# Shaping an antibody Fv against a TerB family protein

A lone tryptophan stands out among the aliphatic and acidic residues of the largely helical site considered here. The target is a TerB family tellurite resistance protein, possibly a single domain of it, and the binder is an antibody Fv. All structures and outcomes described are computed predictions, and none has been tested by experiment.

Target sequence: MSYHRAVTFDDLEEGERIALMGLVRLMVHVDGEFSREEVQALSGLARDLGAARFWASMSEVQTMEVGDLTAIVGEVARPEIREWMYGVLLGIAAVDGIADGESELLGWLMDAWSLGD

Starting Fv: VH: DVQLQESGPSLVKPSQTLSLTCSVTGDSVTRGPWSWIRKFPGNRLEYMGYVFVKGLTAYNPSLKSRISITRDTSKNQYYLDLNSVTTEDTATYYCANLNRDYWGQGTLVTVSA VL: DIVLTQSPATLSVTPGNSVSLSCRASQSVSDNLHWYQQKSHESPRLLIKYASTLQSGIPSRFRGRGRGTRFRLSINSVETEDFGMYFCQQDKSWPYTFGGGTKLEIK

Computed backbone of the complex, before any changes:
Amino acid sequence: MSYHRAVTFDDLEEGERIALMGLVRLMVHVDGEFSREEVQALSGLARDLGAARFWASMSEVQTMEVGDLTAIVGEVARPEIREWMYGVLLGIAAVDGIADGESELLGWLMDAWSLGD
Amino acid sequence: DVQLQESGPSLVKPSQTLSLTCSVTGDSVTRGPWSWIRKFPGNRLEYMGYVFVKGLTAYNPSLKSRISITRDTSKNQYYLDLNSVTTEDTATYYCANLNRDYWGQGTLVTVSA
Amino acid sequence: DIVLTQSPATLSVTPGNSVSLSCRASQSVSDNLHWYQQKSHESPRLLIKYASTLQSGIPSRFRGRGRGTRFRLSINSVETEDFGMYFCQQDKSWPYTFGGGTKLEIK
């Protein structure tokens, strides 16, 4: 696996940070518990972004209303960030094989961000 | 073309459950959010709630625990159940997807003894 | 809940004249403010998204502006087809809310 460079939270606007973390919450089972596989995938992402802010941000989004999260996601405007976030979520989904619910979220996101050009 | 159509009773007695169906053609209910919105006499609109990916829901707190929005992906439909209705629940009910500007035609439901 | 207050409640206008409708939010909604038109016996129709983005198929005589707590919808040279109800709607904060509406009617 190679990246041109690792994205950190300093590269993201506040709304982009919340959108990413909210999408991660919606992608994985966040009914109060994470699977072992989900923890491993999240640990890798947390290391890349900045672990302290990642886990603090995850706690922050756990209590947000779904309606607020979807509105914030829709406000993400930068094309390079949209594509990067989609790739991150796809990578997380691939850990367990892409479930129907994960496919729904990715499909919604593709439409919301016009990624299917 | 996408079409949304509400169906259900036009008259419901107080204390009963109001149950409505939205039939969606031309798009999938898996591509939500799919919402219920009502318009009261006097033109006040209320966003009641929606169903989203994985069946996640968001409900207006004003409806407390009286509201349930569910979906059936095999029928491409989603539903509103509103429990313990009163005459204050008399309204025109719309199914909608506001992100895409999809609206049903609306169905008037009267709550009366 | 974010309260959207629309004024005036009713606006009477002679076709050909221009009008402006107001929507005020009880707290900032950024640009997450959308305008709908609803004519008698029809479903609402989206006119303006994100305060100022005119939707496809909507005549250019409609213009939206504003940010934060104060928003306006302008209609230059009102036509007879424009009469009806106009609602603002916010989706910044859950629960999403609508304004009380402005009725645009013939003078």
């Amino acid at each position: 696996m190679s990246y041109h460079r690792a994205v950190t939270f300093d590269d993201l606007e506040e709304g982009e940070r919340i959108a990413l973390m909210g999408l991660v919450r919606l992608m994985v089972h966040v009914d109060g518990e994470f699977s072992r596989e989900e923890v491993q995938a999240l640990s890798g992402l947390a290391r890349d972004l900045g672990a302290a802010r990642f886990w603090a941000s995850m706690s922050e989004v756990q209590t947000m209303e779904v309606g607020d999260l979807t509105a914030i996601v829709g406000e993400v405007a930068r094309p390079e960030i949209r594509e990067w976030m989609y790739g991150v979520l796809l990578g997380i989904a691939a850990v367990d094989g892409i479930a129907d619910g994960e496919s729904e979220l990715l499909g919604w996101l593709m439409d919301a961000w016009s990624l299917g050009d | 073309d996408v079409q949304l159509q509400e169906s259900g009773p036009s008259l419901v007695k107080p204390s009963q459950t109001l149950s409505l169906t939205c039939s969606v053609t031309g798009d999938s209910v898996t591509r939500g959010p799919w919402s219920w919105i009502r318009k009261f006499p006097g033109n006040r609109l209320e966003y009641m709630g929606y169903v989203f990916v994985k069946g996640l829901t968001a409900y207006n707190p004003s409806l407390k625990s009286r509201i349930s929005i569910t979906r059936d992906t095999s029928k491409n439909q989603y539903y509103l159940d509103l429990n313990s209705v009163t005459t204050e629940d008399t309204a025109t009910y719309y199914c909608a997807n506001l992100n895409r500007d999809y609206w049903g035609q609306g169905t008037l439901v009267t709550v009366s003894a | 809940d974010i309260v959207l207050t629309q004024s005036p409640a009713t606006l009477s206008v002679t076709p050909g004249n221009s009008v402006s409708l107001s929507c005020r939010a009880s707290q900032s909604v950024s640009d997450n403010l959308h305008w709908y038109q609803q004519k008698s016996h029809e479903s609402p129709r989206l006119l303006i998204k994100y305060a100022s983005t005119l939707q496809s198929g909507i005549p250019s005589r409609f213009r939206g502006r504003g940010r934060g707590t104060r928003f306006r919808l302008s209609i230059n040279s009102v036509e007879t087809e424009d009469f009806g109800m106009y609602f603002c709607q916010q989706d910044k904060s859950w629960p999403y809310t609508f304004g009380g509406g402005t009725k645009l009617e013939i003078k």

Numbering runs sequentially along each chain and follows no antibody convention. Each mutant is made from, and compared with, the working design, meaning the best design so far.

## 1. Heavy-chain K54Q

Heavy-chain K54, in CDR-H2, lies against target G101 and hydrogen-bonds through its backbone to target E104. With K54Q in place, the Fv is predicted to bind far worse. The mutant cannot be placed reliably on the target, which leaves the cause unexplained, and lysine stays.

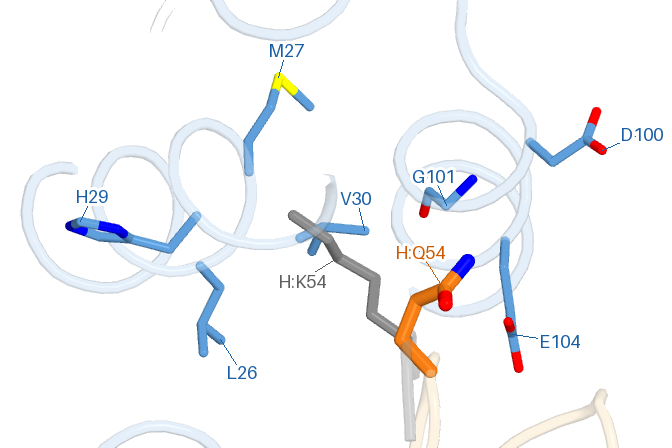
Heavy-chain K54Q near target G101 and E104, with the old side chain gray, the new one orange and target residues blue. In every panel, a dashed line is a polar contact in that particular model; the text goes by what most predictions agree on, which may be fewer bonds.

## 2. Heavy-chain F52R and light-chain Y50F

Heavy-chain F52, in CDR-H2, rests against target T70 and W108, while light-chain Y50, in CDR-L2, grazes target G74. The predicted outcome is a large loss of binding, and neither substitution is kept. No dependable pose emerges. Putting a charge into a largely nonpolar contact may be costly, although the two effects cannot be separated.

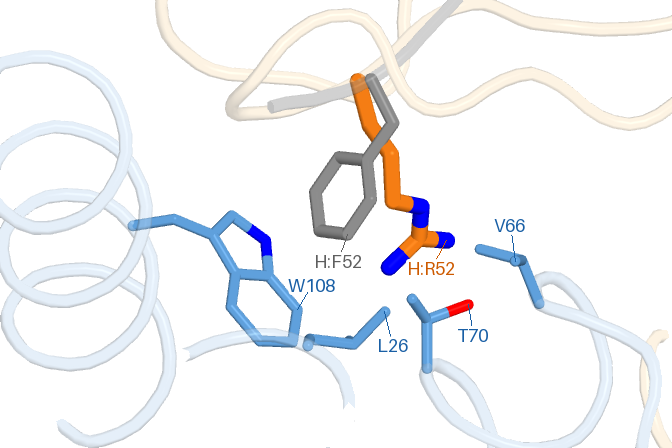
Heavy-chain F52R, laid onto the earlier pose, with target L26, V66, T70 and W108.

## 3. Light-chain N32H

Light-chain N32, in CDR-L1, makes only glancing contact with target E75. N32H is expected to improve binding, and it enters the working design. The histidine merely brushes target G74, so the contacts offer no clear reason for the gain.

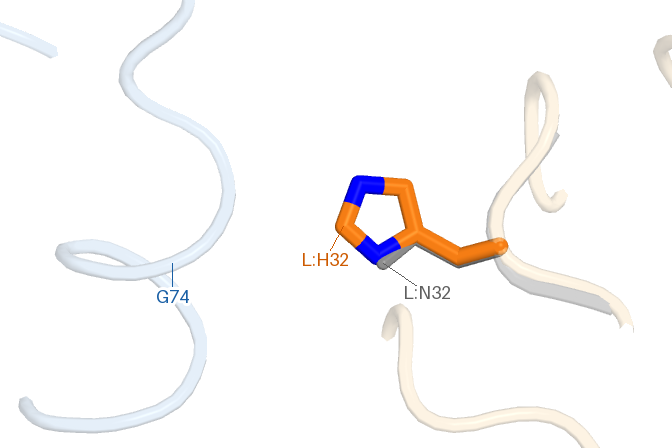
Light-chain N32H beside target G74, with the old binder laid onto the new pose.

## 4. Heavy-chain T30R and N99M, light-chain K92R

Heavy-chain T30 (CDR-H1) touches target E104, heavy-chain N99 (CDR-H3) has no steady partner, and light-chain K92 (CDR-L3) lies against target E75 in a salt bridge. These substitutions tighten the Fv's modelled grip, and all three are carried forward.

Heavy-chain R30 adds a salt bridge to target E104, heavy-chain M99 settles against target W108, D111 and A112, and light-chain R92 preserves the lysine's contacts. Heavy-chain Y50 and light-chain Y96 also regain hydrogen bonds to the target G67 backbone, and the latter adds one to target T70. Both charge pairing and added nonpolar contact could contribute, but no single substitution can be credited.

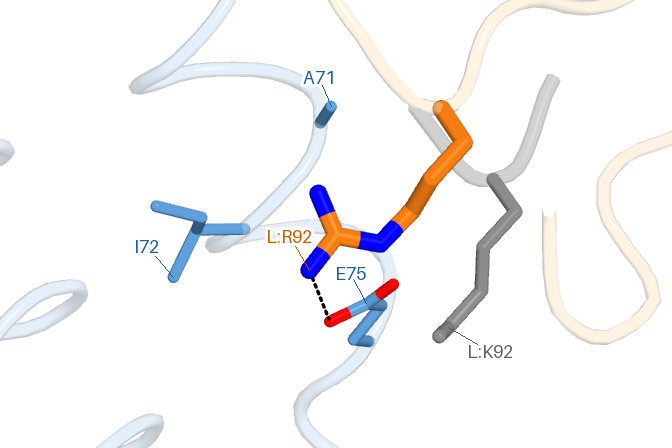
Light-chain K92R with target A71, I72 and E75.

## 5. Heavy-chain V53G and T57R

Within CDR-H2, heavy-chain V53 sits against target E104 and L105, and heavy-chain T57 just reaches target V66. Modelling suggests that the pair greatly loosens binding, so it is discarded. No reliable complex is obtained. Glycine may leave a hydrophobic gap, or arginine may crowd its surroundings.

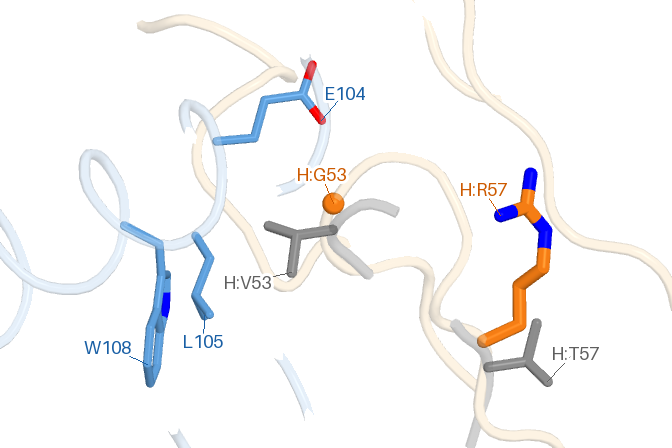
Heavy-chain V53G and T57R with target E104, L105 and W108.

## 6. Heavy-chain F52V

Heavy-chain F52 now contacts target V66, T70 and W108. F52V produces far weaker predicted binding, and phenylalanine is retained. The mutant has no well-defined pose. Valine is also hydrophobic, so the position probably depends on the size and flat shape of the phenyl ring.

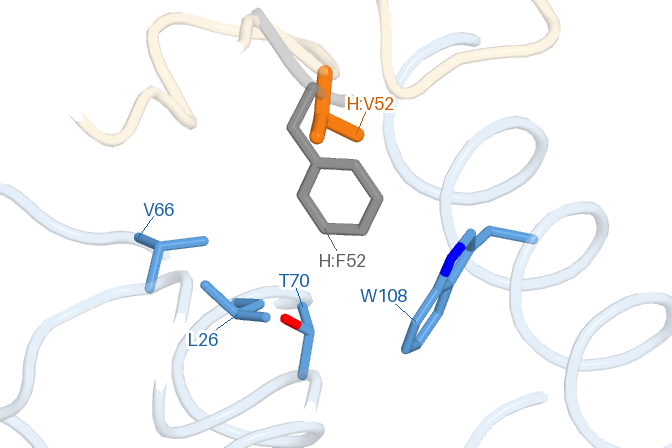
Heavy-chain F52V, laid onto the earlier pose, with target L26, V66, T70 and W108.

## 7. Heavy-chain Y50F and L56K, light-chain H32N

In CDR-H2, heavy-chain Y50 hydrogen-bonds to the target G67 backbone and heavy-chain L56 touches target V30. Light-chain H32 now leans on target E75. With these substitutions, the Fv is predicted to bind far worse, and none is kept. Its placement is uncertain. The mutant loses a hydroxyl, puts a charge at a nonpolar contact and reverses an earlier gain, and the share of each is unknown.

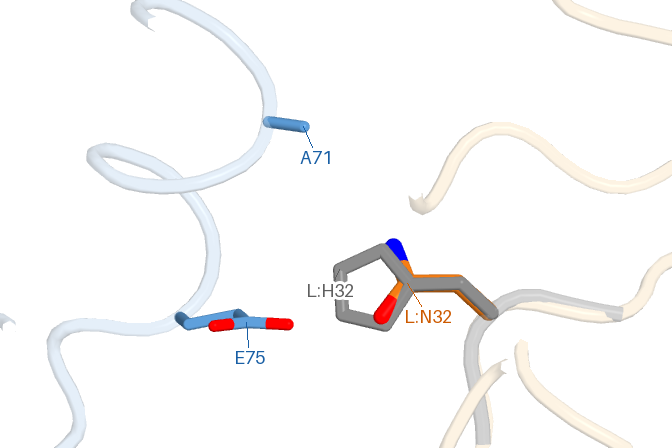
Light-chain H32N, laid onto the earlier pose, with target A71 and E75.

## 8. Heavy-chain R100F

Heavy-chain R100, in CDR-H3, forms a salt bridge with target D111. Against the working design, the computed outcome for R100F is a loss. Phenylalanine still touches the aspartate but cannot complement its charge, which probably accounts for the difference. Arginine stays.

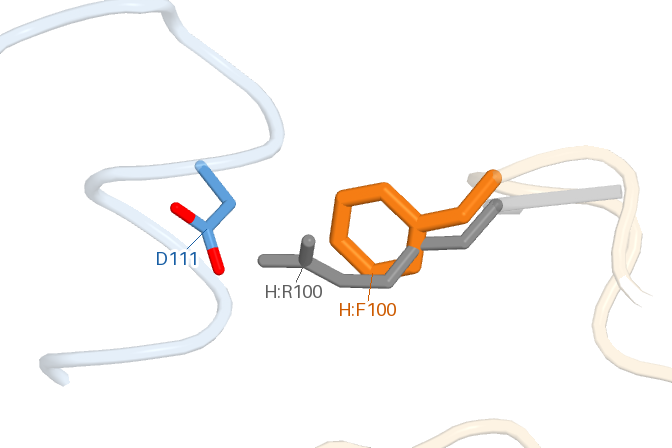
Heavy-chain R100F beside target D111.

## 9. Heavy-chain P33V

Heavy-chain P33, in CDR-H1, only skims target W108. P33V is expected to weaken binding and is set aside. Valine makes no lasting target contact, and heavy-chain M99 loses its hold on target W108 and D111. Proline's constrained ring may therefore act indirectly, supporting the loop arrangement that positions the methionine.

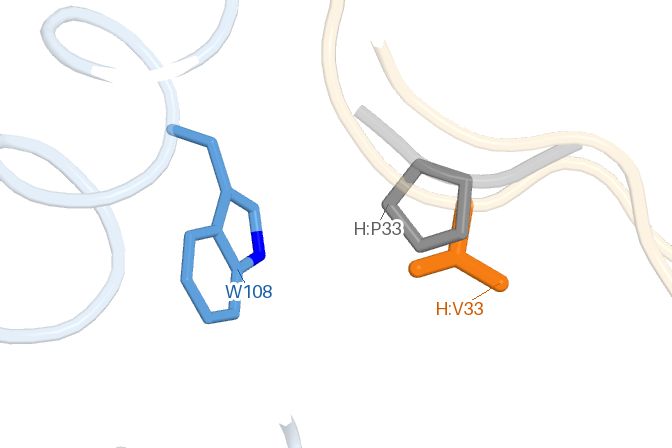
Heavy-chain P33V beside target W108.

## 10. Heavy-chain G32D and Y50S, light-chain R92K

Heavy-chain G32, in CDR-H1, grazes target W108, heavy-chain Y50 bonds to the target G67 backbone, and light-chain R92 pairs with target E75. Altered in this way, the Fv has a much looser predicted grip, and the mutant is dropped. It adopts no convincing pose. An aspartate near an acidic surface and the removal of an aromatic ring are both plausible liabilities.

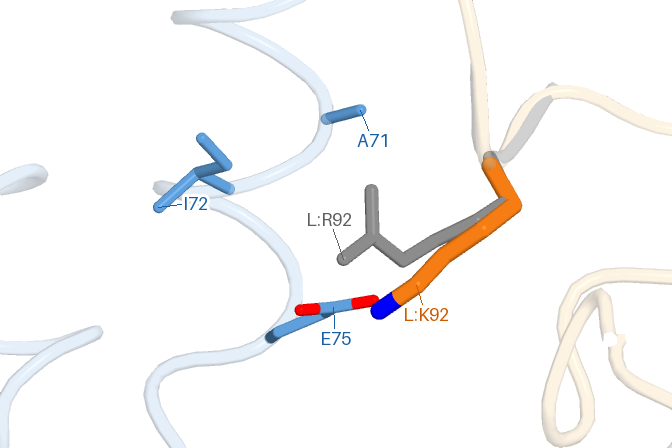
Light-chain R92K, laid onto the earlier pose, with target A71, I72 and E75.

## 11. Light-chain W94K

Light-chain W94, in CDR-L3, lies across target E65 and G67, and its backbone hydrogen-bonds to target D68. Modelling suggests that W94K loosens binding severely, so tryptophan remains. No trustworthy pose results. Despite the nearby acids, a flexible cation apparently cannot replace a broad ring covering the surface around a glycine.

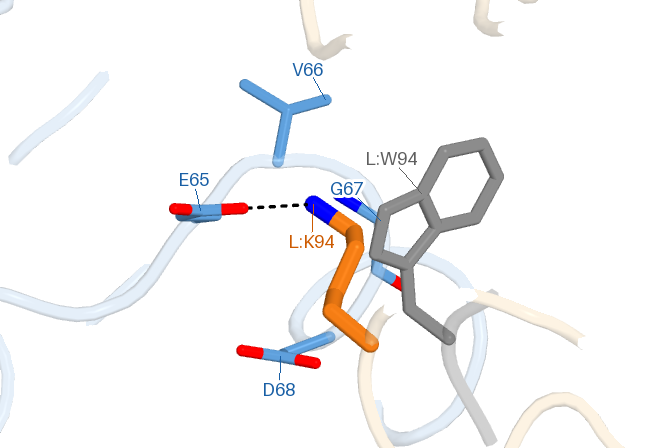
Light-chain W94K with target E65, V66, G67 and D68.

## 12. Light-chain S30N

Light-chain S30, in CDR-L1, has no persistent target contact. S30N produces tighter predicted binding and joins the working design. Asparagine hydrogen-bonds to target E75, probably because its amide spans a gap that the shorter serine cannot.

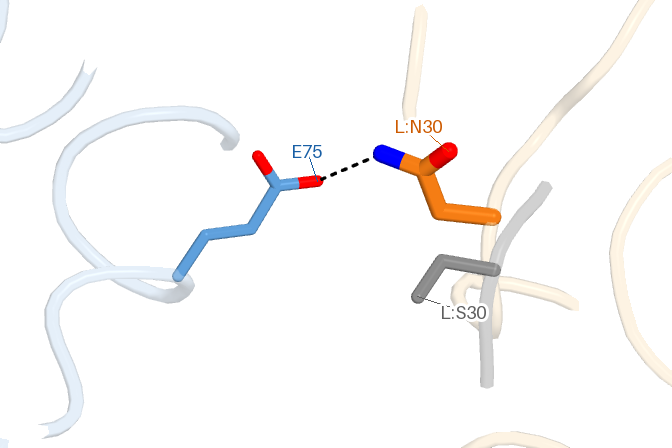
Light-chain S30N beside target E75.

## 13. Heavy-chain R30T and K54N, light-chain W94F

Heavy-chain R30 now forms salt bridges with target D100 and E104. Heavy-chain K54 bonds to the backbone of target L26 and M27 in addition to its earlier contacts, and light-chain W94 engages target E65 and D68. With all three replaced, the Fv is predicted to bind far worse, and the working design stands.

Heavy-chain T30 touches target E104 but forms neither salt bridge. Heavy-chain N54 bonds to the backbone of target V30 instead of L26 and M27, and light-chain F94 contacts target G67 instead of E65. Heavy-chain F52 also parts from target V66. Lost charge pairing and rearranged packing may both contribute.

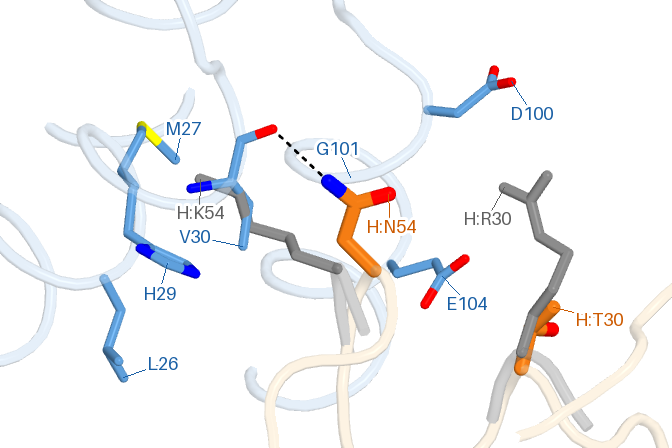
Heavy-chain K54N and R30T with target residues including L26, M27, V30, D100 and E104.

## 14. Heavy-chain R30K and M99V, light-chain W94H

Heavy-chain R30 pairs with target D100 and E104, heavy-chain M99 covers target W108, D111 and A112, and light-chain W94 rests on target E65. The computed outcome is a large loss, and nothing is carried forward.

Heavy-chain K30 touches target E104 without a salt bridge, heavy-chain V99 finds no steady partner, and light-chain H94 keeps only the backbone bond to target D68. Light-chain Y96 also loses target G67. Each replacement preserves some of the original chemistry in a smaller side chain, suggesting that reach matters at one or more of these positions.

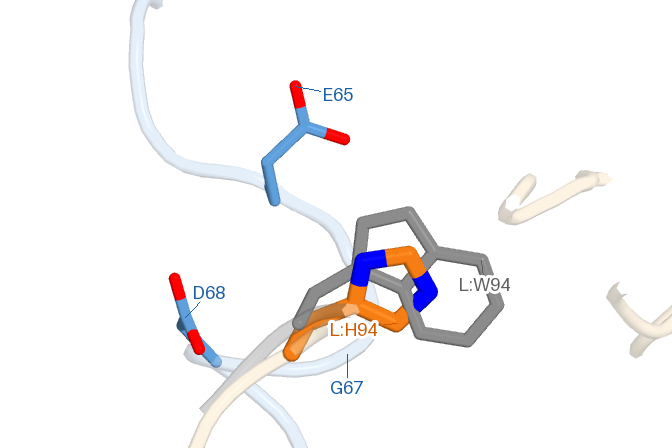
Light-chain W94H with target E65, G67 and D68.

## 15. Heavy-chain R31Y

Heavy-chain R31, in CDR-H1, makes a salt bridge to target D111. R31Y is expected to weaken binding and is not retained. Tyrosine lies against target E104 instead, and neighbouring heavy-chain R30 loses its bridge to target D100. The new aromatic contact seems insufficient to repay the lost ion pairs.

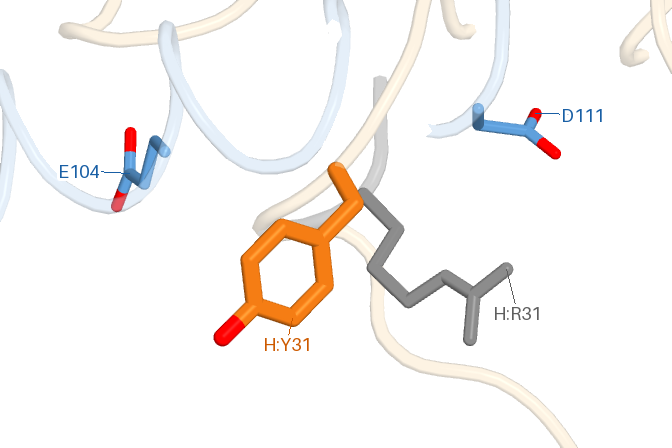
Heavy-chain R31Y with target E104 and D111.

## 16. Heavy-chain G32I and F52W, light-chain R92K

Heavy-chain G32 brushes target W108, heavy-chain F52 meets target V66, T70 and W108, and light-chain R92 bridges to target E75. These substitutions greatly loosen the modelled grip, and all are discarded.

Heavy-chain I32 presses on target W108, and heavy-chain W52 reaches target L26, V66, L105 and W108. However, light-chain K92 lacks the salt bridge, heavy-chain R30 loses its bridge to target E104, and heavy-chain Y50 switches its hydrogen bond from target G67 to T70. The added bulk may gain local contact at the price of displacing polar partners elsewhere.

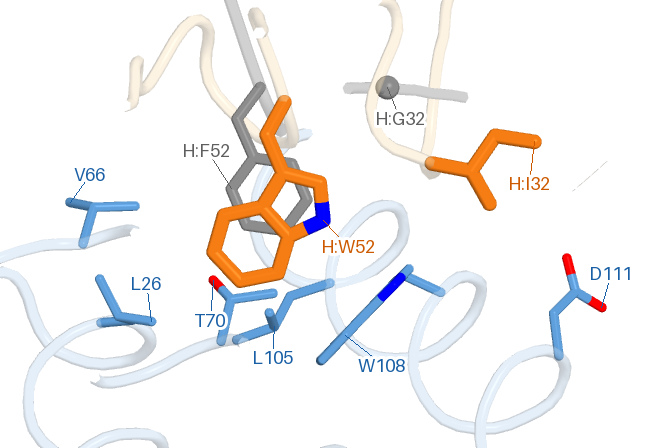
Heavy-chain F52W and G32I with target residues including L26, V66, L105 and W108.

## 17. Heavy-chain Y50W and K54G

Heavy-chain Y50 bonds to the target G67 backbone, while heavy-chain K54 engages target L26, M27, G101 and E104. The modelled complex suggests that the pair tightens binding, and both substitutions are adopted.

Heavy-chain W50 trades the hydrogen bond for contact with target V66. Heavy-chain G54 keeps only the backbone bond to target E104, and heavy-chain L56 comes to rest on target V30. Better nonpolar packing, perhaps helped by glycine's conformational freedom, may outweigh the lost bonds, although neither substitution is examined alone.

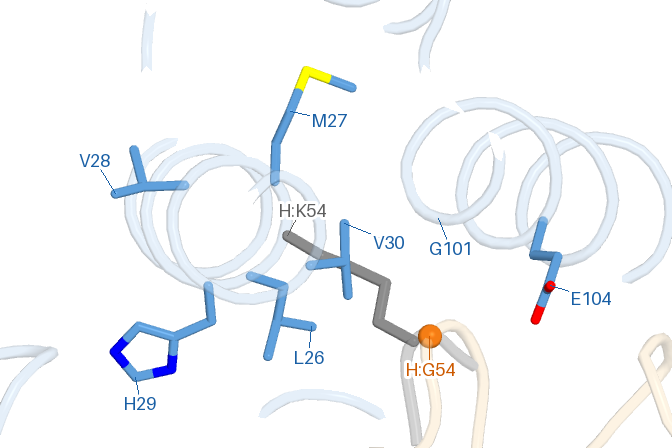
Heavy-chain K54G with target residues including L26, M27, V30, G101 and E104.

## 18. Heavy-chain G54V

Heavy-chain G54 holds target E104 through a backbone hydrogen bond. G54V produces far weaker predicted binding, and glycine is kept. With no reliable pose the reason is tentative, but a β-branched side chain may crowd the target or strain this part of CDR-H2.

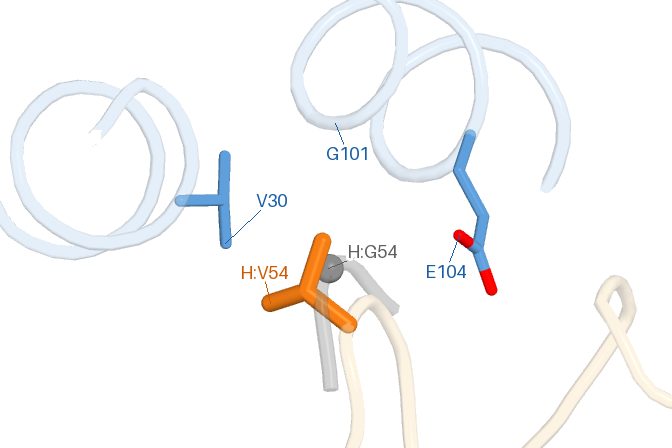
Heavy-chain G54V with target V30, G101 and E104.

## The resulting design and what the target asks of it

Mutant 17 is the best design overall, with a confidently modelled interface and far better predicted binding than the starting Fv. It carries heavy-chain T30R, Y50W, K54G and N99M, together with light-chain S30N, N32H and K92R.

Final Fv: VH: DVQLQESGPSLVKPSQTLSLTCSVTGDSVRRGPWSWIRKFPGNRLEYMGWVFVGGLTAYNPSLKSRISITRDTSKNQYYLDLNSVTTEDTATYYCANLMRDYWGQGTLVTVSA VL: DIVLTQSPATLSVTPGNSVSLSCRASQSVNDHLHWYQQKSHESPRLLIKYASTLQSGIPSRFRGRGRGTRFRLSINSVETEDFGMYFCQQDRSWPYTFGGGTKLEIK

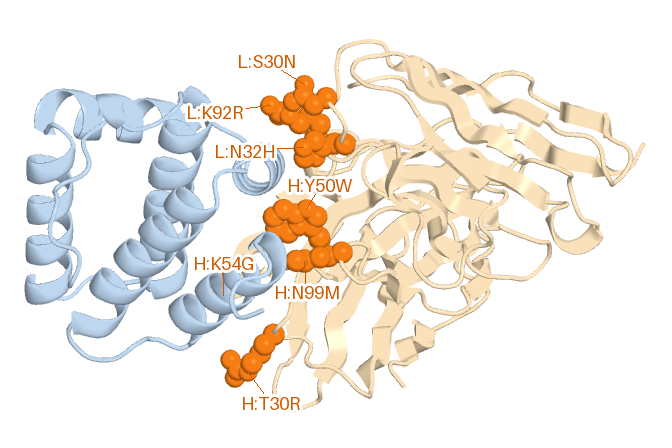
The final complex, with the target pale blue, the binder pale orange and side chains that differ from the start as orange spheres.

The predictions favor a closely fitted nonpolar centre. Heavy-chain F52 and the long, flexible heavy-chain M99 both meet target W108, while heavy-chain W50, V53 and L56 cover target V66, L105 and V30, respectively. Large aromatics at light-chain W94 and Y96 combine packing with hydrogen bonds around target G67. At heavy-chain position 54, glycine is favored in the company of heavy-chain W50, with the backbone supplying the bond to target E104.

Around this centre, the predictions favor arginines and hydrogen-bond donors facing the target's acids. Heavy-chain R30 and the heavy-chain framework residue R71 pair with target E104, heavy-chain R31 and R100 pair with target D111, and light-chain N30, H32 and R92 converge on target E75.

The clearest predicted liabilities come from single substitutions: aromatics in place of heavy-chain R31 or R100, valine at heavy-chain positions 33, 52 or 54, glutamine at heavy-chain position 54, and lysine in place of light-chain W94. The combined mutants also argue, less decisively, against adding charge or further bulk at heavy-chain positions 32 and 52, beside target W108.